Researcher: The target is a DUF2384 domain-containing protein from Pedobacter, with this sequence: MGVKETSSLKNHDLIFDIKASVLTGTNFDKIDAVKRGISKAALVTFKKAINLDYDHFANILGTTKTTLHKKQDNEVFNASISEKAIALMEVYNYGYKVFEDREKFNRWIQSNNRALGNRVPLDVMDTIFGIDEVKNIITRIEHGVYS

The starting design is a 73-residue minibinder: SEPQYKFFRDMLDELIFVIFKGINEAKKERKKGNTKKADKIIKGLKNLLDQARFILSAVERARKEVEAEAAAQ

Co-folded model of the target and the binder:
């Protein structure tokens, strides 16, 4: 791979190449992403995009701030952390769709919730059971059955 | 939806910025004669590009949804 400033040469070509190769987002794409590993850069951009503090973010992923900070931007995390990160991205994407407001969803997922026995949705998402239950609640909200 | 578009757009913009920083760092290391370090940085940029590709797909899907919603009004 030749080293060049990407922005100076082919921004349209880069975007075109990426779009052409991801025409089918499937569970196999997610499996492949987990096996390749999520980079620190991607994980940090996700954390910033959802406006979540580092301590909370690390805890949900089943790791520590120290482990997250040690990685350089291009280094990747193991399959366990990567899978949790992808699952969390899916929940946020779905929540943003349903709530139609990023800040409303961010407040909701970080606030005590009666459907979870006054637990915070984000705090139970360190397990697959909690992730599934949060998705179920969001689905009920989507269909006008719950808040 | 517009919140989904902005979410993925923010992720994409930041990731592209990081890729540019990586390119510049690789160029600096090559000028210093640290060819092995520069090559390692470039190899890592391929991983970042793969992840930017995934996020770009989400951006395009969300943009099309926003456009479709506007056209229906």
């Amino acid at each position: 791979m030749g080293v060049k400033e990407t922005s100076s040469l082919k921004n349209h070509d880069l975007i075109f190449d990426i779009k052409a190769s991801v025409l089918t987002g499937t569970n196999f794409d997610k499996i492949d992403a987990v096996k390749r590993g999520i980079s620190k850069a991607a994980l940090v951009t996700f954390k910033k995009a959802i406006n979540l503090d580092y301590d909370h973010f690390a805890n949900i992923l089943g790791t520590t701030k120290t482990t997250l900070h040690k990685k350089q931007d291009n280094e990747v995390f193991n399959a366990s952390i990567s899978e949790k990160a992808i699952a969390l991205m899916e929940v946020y994407n779905y929540g943003y769709k349903v709530f139609e407001d990023r800040e409303k969803f961010n407040r909701w997922i970080q606030s005590n919730n009666r459907a979870l026995g006054n637990r915070v949705p984000l705090d139970v998402m360190d397990t697959i059971f909690g992730i599934d239950e949060v998705k179920n609640i969001i689905t009920r909200i989507e269909h006008g059955v719950y808040s | 939806s517009e919140p989904q578009y902005k979410f993925f757009r923010d992720m994409l913009d930041e990731l592209i910025f990081v890729i540019f920083k990586g390119i510049n760092e690789a160029k600096k290391e090559r000028k210093k004669g640290n060819t092995k370090k520069a090559d390692k940085i470039i190899k890592g940029l391929k991983n970042l590009l793969d992840q930017a590709r995934f996020i770009l797909s989400a951006v395009e899907r969300a943009r099309k949804e926003v456009e479709a919603e506007a056209a229906a009004q």

What does the site offer?

Modeller: The target has a nonpolar patch that includes Ala41, Ala42, Phe46, Ala49, Ile50, Met89 and Tyr96. Its polar groups include Ser39 and Asn93, the positive Arg36, Lys48 and Arg102, and the negative Asp73 and Glu100. All structures and binding effects here are computed estimates, untested by experiment.

Researcher: The first step puts glutamate in place of Lys6 and serine in place of Arg53, in the binder's first and second helices respectively. What happens?

Modeller: The starting design has no reliable placement on the target, so none of its residues has a known partner. The variant ranks about the same and is just as uncertainly placed. The start remains the running best.

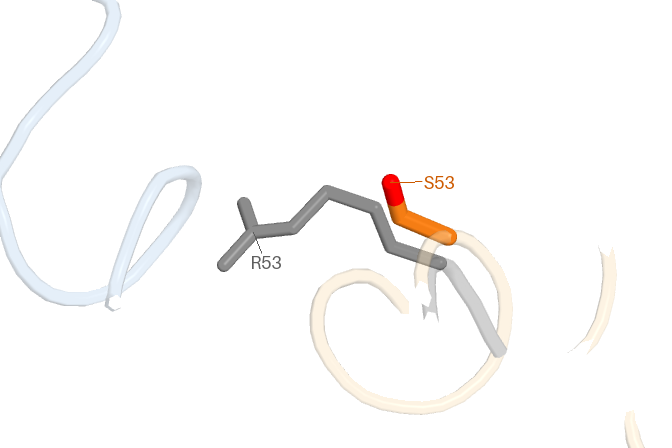
Serine in place of Arg53, with the old side chain gray and the new one orange; target residues, otherwise blue, are too distant to appear. These views use one predicted model apiece and draw its polar contacts as dashes; the text follows the consensus of the predictions, so the two can differ.

Researcher: What about valine in place of Phe7, with glutamate in place of Gln51?

Modeller: The pair ranks lower, with no dependable contacts. Either the lost aromatic surface or the added charge could be responsible.

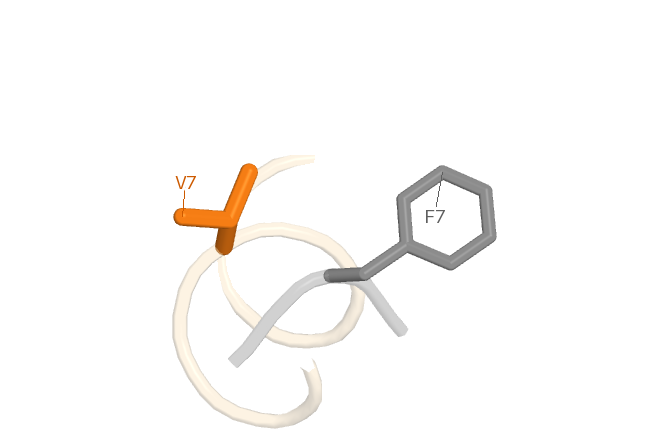
Valine in place of Phe7, with no target residue near enough to draw.

Researcher: And glutamate in place of Lys6 by itself?

Modeller: Predicted affinity is essentially unchanged, and the placement stays unresolved. The charge at this position seems to matter little in the starting design.

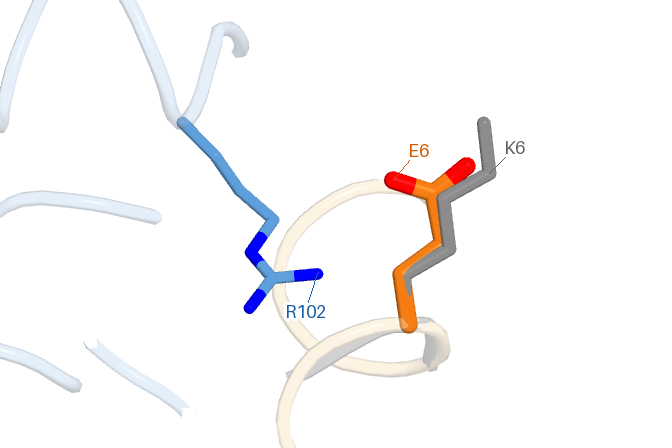
Glutamate in place of Lys6, shown with the target's Arg102.

Researcher: How does aspartate in place of Ser1 fare, in the loop at the binder's tip?

Modeller: Predicted binding is weaker. Aspartate often suits the start of a helix, and no trustworthy contacts explain the loss.

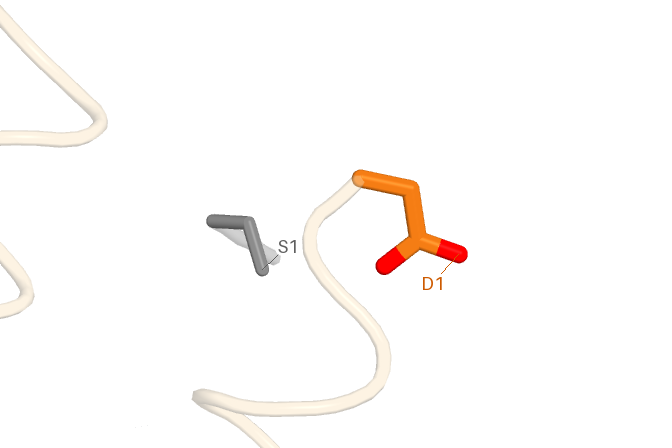
Aspartate in place of Ser1, with no target residue close by.

Researcher: What follows from glutamate in place of Lys27, farther along the first helix?

Modeller: Predicted affinity falls. Reversing the charge might disturb the binder's own electrostatics, but the docking is too uncertain to tell.

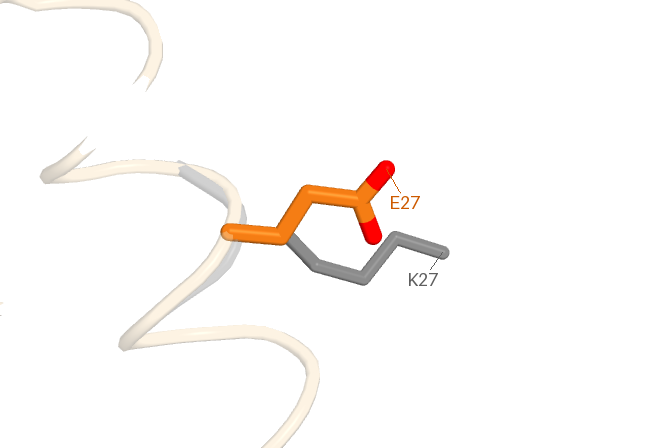
Glutamate in place of Lys27, with no target residue in range.

Researcher: Suppose the binder has glutamate in place of Asp10 and aspartate in place of Leu48, one on each helix.

Modeller: It is expected to be a weaker binder, again without a settled position. Trading leucine for a charged residue that favors helices less is the harsher change, though the two effects cannot be separated.

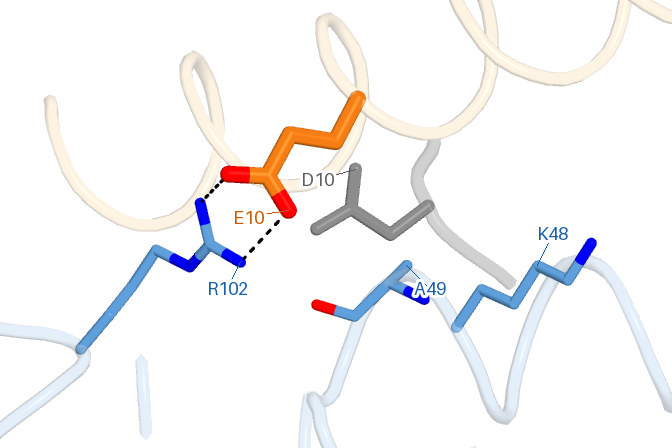
Glutamate in place of Asp10, with the target's Lys48, Ala49 and Arg102.

Researcher: What does histidine in place of Phe7 do?

Modeller: It ranks lower, and its contacts are uncertain. Histidine keeps a ring but is smaller and more polar, so this position may need nonpolar bulk.

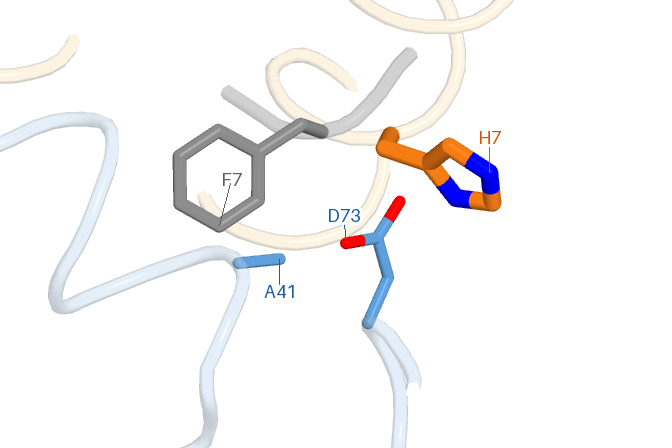
Histidine in place of Phe7, with the target's Ala41 and Asp73.

Researcher: And phenylalanine in place of Leu15, also in the first helix?

Modeller: Predicted affinity is lower. A rigid ring may fit less well than leucine's branched chain, although there is no reliable complex to confirm that.

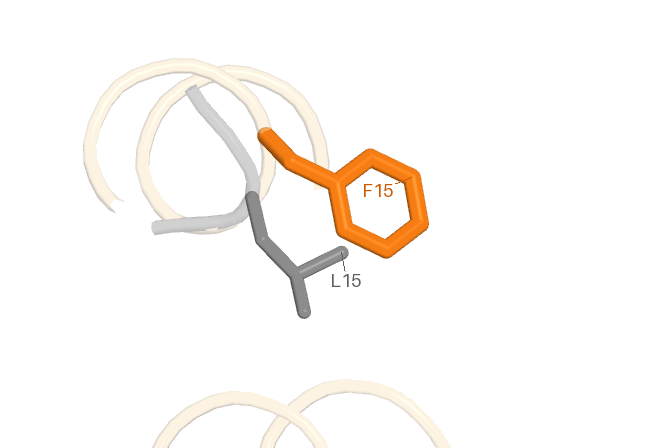
Phenylalanine in place of Leu15, with no target residue close enough to show.

Researcher: One turn back, what about glutamate in place of Met11?

Modeller: Predicted binding is weaker, with the placement still in doubt. A charge may be unwelcome where a flexible, nonpolar side chain sat.

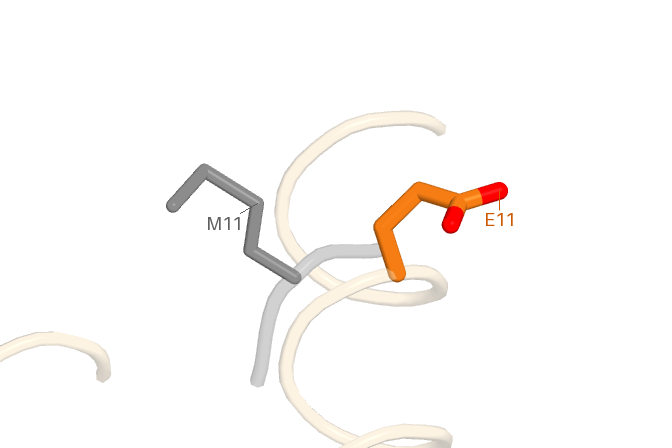
Glutamate in place of Met11, without any nearby target residue.

Researcher: Near the start of that helix, how does asparagine in place of Gln4 compare?

Modeller: It ranks lower. The amide remains but reaches one carbon less far, which might matter, though no firm contacts establish it.

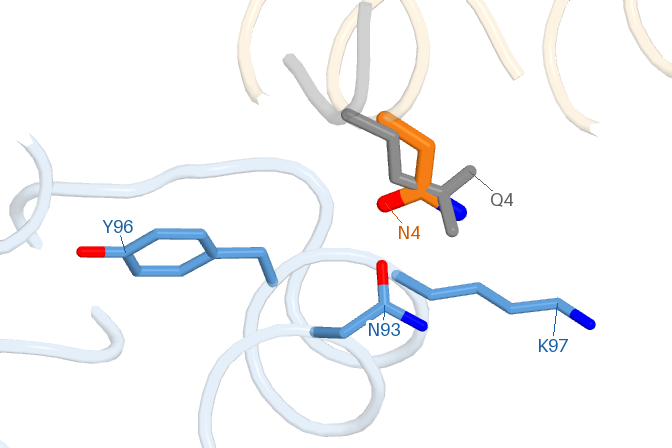
Asparagine in place of Gln4, with the target's Asn93, Tyr96 and Lys97.

Researcher: Back at the tip, what comes of lysine in place of Ser1?

Modeller: Predicted affinity falls, with no contacts to explain why. Both charges lose to serine here, which argues against a simple preference for either sign.

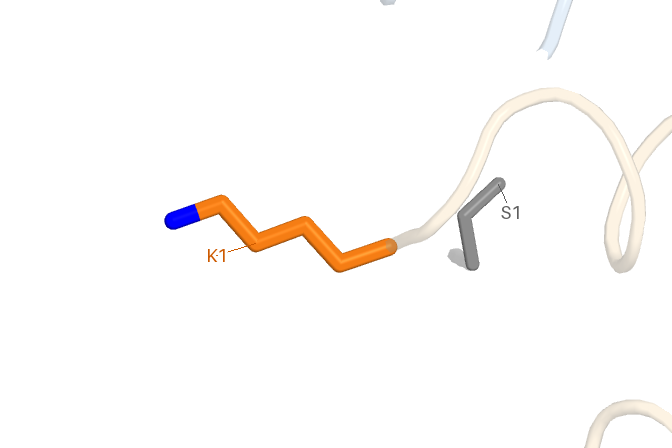
Lysine in place of Ser1, with the target too distant to draw.

Researcher: What about alanine in place of Phe7 together with serine in place of Glu14?

Modeller: This is expected to be a weaker binder, and its docking is unresolved. Both substitutions trim the first helix. Every variant lacking Phe7 so far ranks lower, although only histidine isolates that position.

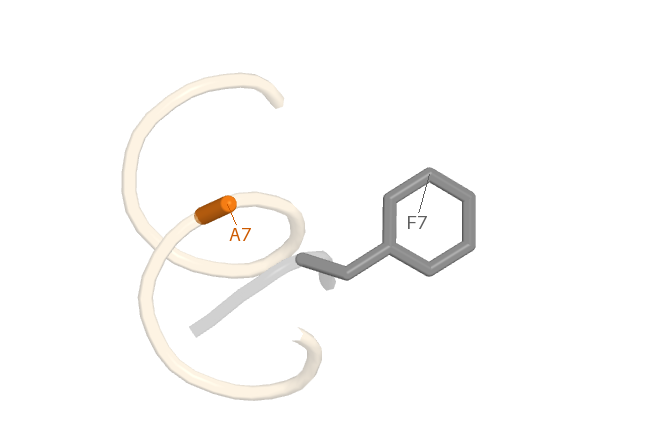
Alanine in place of Phe7, with no target residue nearby.

Researcher: On the second helix, what happens with tyrosine in place of Gln51 and lysine in place of Arg53?

Modeller: Predicted affinity is lower. One adds bulk and the other preserves a positive charge, but without a credible interface neither can be blamed. The running best is still the start.

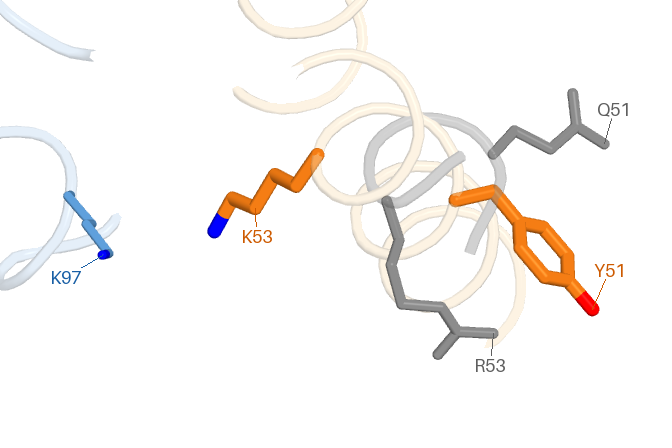
Tyrosine in place of Gln51 and lysine in place of Arg53, with the target's Lys97.

Researcher: How about aspartate in place of Glu14, a first-helix residue with no assignable partner?

Modeller: Predicted affinity rises, and this becomes the running best. The binder now has a defined placement, with Asp14 resting against the target's Thr45 and forming a salt bridge to its Lys48. The charge is unchanged, so the likely reason is geometry: the shorter side chain may hold its carboxylate near the lysine with less flexibility to lose.

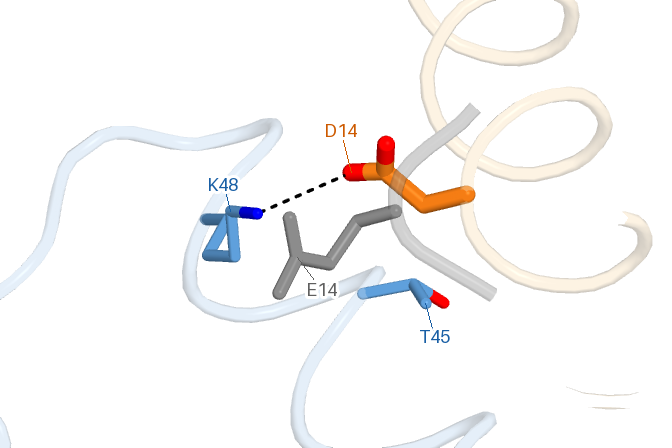
Aspartate in place of Glu14, with the target's Thr45 and Lys48.

Researcher: On that design, the next step puts lysine in place of Gly22 and methionine in place of Phe54. What changes?

Modeller: Beforehand, Gly22 in the first helix has no consistent partner, while Phe54 in the second lies against the target's Lys30. The pair ranks higher, and both substitutions are carried forward. Lys22 now touches the target's Asp73, and Met54 meets the target's Phe28.

Lysine favors a helix more than glycine does and brings positive charge near an acid, although no salt bridge is modelled. Methionine may adapt to the surface more easily than a ring. Either or both could account for the gain.

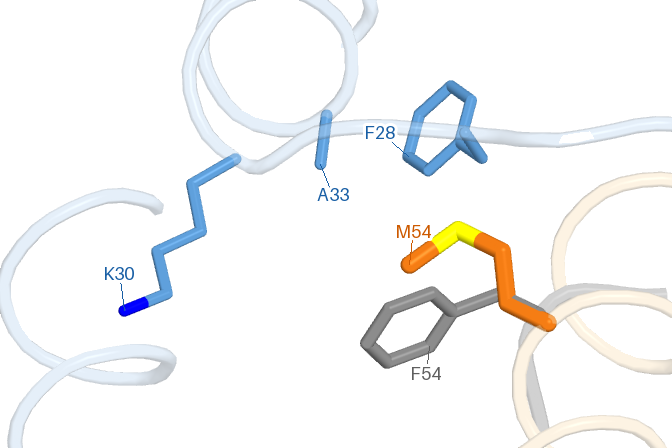
Methionine in place of Phe54, with the target's Phe28, Lys30 and Ala33.

Researcher: What does aspartate in place of Gln51 do on the second helix?

Modeller: In the running best, Gln51 hydrogen-bonds to the backbone of the target's Gly37 and Ser39 and to the Ser39 side chain, while lying against Ile38 and Ser39. With aspartate, predicted binding is far stronger, making this the running best.

Asp51 keeps hydrogen bonds to the backbone and side chain of the target's Ser39, touches its Ala42 and forms a salt bridge with its Arg36. Elsewhere, the binder's Leu15 gains contact with Ala42, and its Asn47 reaches the target's Val76 and hydrogen-bonds to the backbone of the target's Asn74. The short acid probably serves both the arginine and the serine loop while letting the helices seat more snugly. Glutamate appeared here earlier in a lower-ranked variant, but alongside the loss of Phe7 and in a different background, so it is no clean test of length.

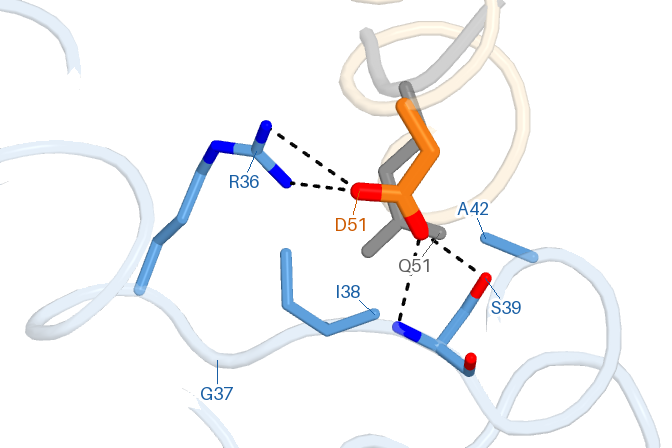
Aspartate in place of Gln51, with the target's Arg36, Gly37, Ile38, Ser39 and Ala42.

Researcher: What about tyrosine in place of Met11 with arginine in place of Asn47?

Modeller: Met11 nestles against the target's Thr45, Phe46 and Met89, and Asn47 has those contacts with the loop carrying Asn74 and Val76. Predicted affinity falls sharply, so neither substitution is kept. The binder no longer docks reliably. Tyrosine may be too broad for methionine's space, and arginine may be too long to reproduce the backbone hydrogen bond, but their shares of the loss are unknown.

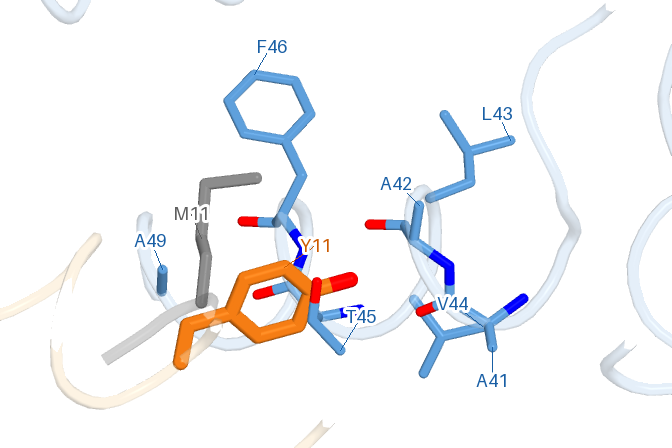
Tyrosine in place of Met11, with target residues including Ala42, Thr45, Phe46 and Ala49.

Researcher: And glutamate in place of Asp14, combined with valine in place of Ala58?

Modeller: Asp14 engages the target's Thr45 and Lys48, while Ala58 in the second helix makes no lasting contact. The variant ranks far lower, and the running best stands.

Glu14 keeps both the packing and the salt bridge, Val58 finds no steady partner, and the binder's Leu56 even gains contact with the target's Val22. The contacts therefore do not explain the drop. The earlier single substitution at position 14 suggests that glutamate's extra length contributes, but valine, which suits helices less than alanine, may also cost something.

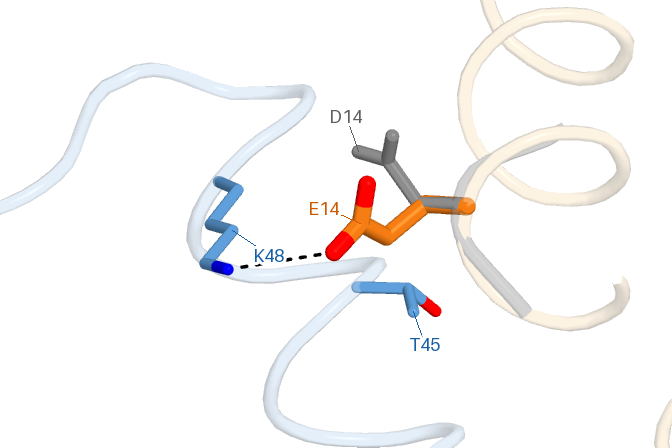
Glutamate in place of Asp14, with the target's Thr45 and Lys48.

Researcher: How does lysine in place of Leu15 fare?

Modeller: Leu15 covers the target's Ala41 and Ala42. The lysine variant is expected to be a much weaker binder and is not kept. Its placement becomes uncertain, plausibly because two alanines offer nothing to compensate a buried charge. Phenylalanine also ranked lower here in the starting design, so shape seems to matter as well as nonpolar character.

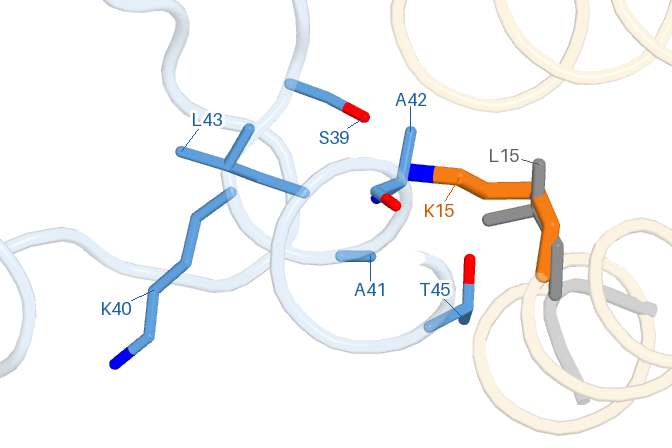
Lysine in place of Leu15, with target residues including Ser39, Ala41, Ala42 and Thr45.

Researcher: Which design is best overall?

Modeller: It has aspartate in place of Glu14, lysine in place of Gly22, aspartate in place of Gln51 and methionine in place of Phe54. It ranks far higher than the start, and its interface is predicted with confidence.

Its sequence is: SEPQYKFFRDMLDDLIFVIFKKINEAKKERKKGNTKKADKIIKGLKNLLDDARMILSAVERARKEVEAEAAAQ

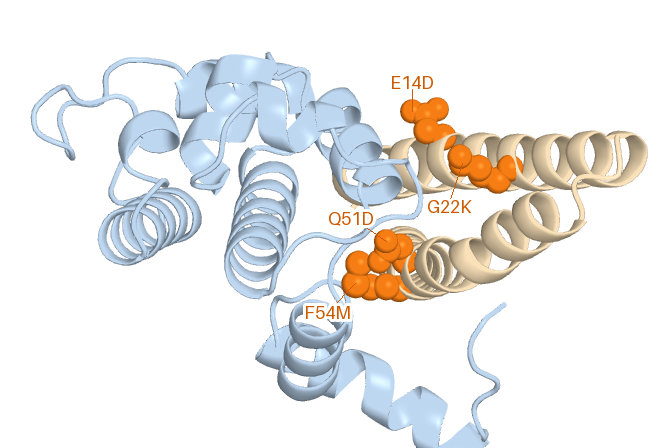
The whole final complex, with the target pale blue, the binder pale orange and the side chains that differ from the start as orange spheres.

Researcher: What does this target want from a binder?

Modeller: The predictions favor short acids at two binder positions: Asp14 by the target's Thr45 and Lys48, and Asp51 by its Arg36 and Ser39. Each is supported by a single substitution.

They also favor a nonpolar stripe along the first helix. That means an aromatic Phe7 against the target's Phe46, Ala49, Ile50 and Tyr96, a flexible Met11 against its Thr45, Phe46 and Met89, and an aliphatic Leu15 over its Ala41 and Ala42.

Polar residues complete the modelled interface. The binder's Gln4 hydrogen-bonds to the target's Asn93, its Asp10 pairs with the target's Arg102, and its Asn47 bonds to the target's backbone at Asn74. The binder's Lys22 and Met54 are supported only as a pair, and of the two only Lys22 retains a steady contact in the final complex.

The predictions argue against charges in the nonpolar stripe, smaller or more polar residues at position 7, a ring at 15 and a shorter amide at 4. They also disfavor enlarging positions 11 and 47 together. Above all, they favor matching length as well as charge, since glutamate can form the same salt bridge as aspartate at position 14, yet the designs carrying it rank lower.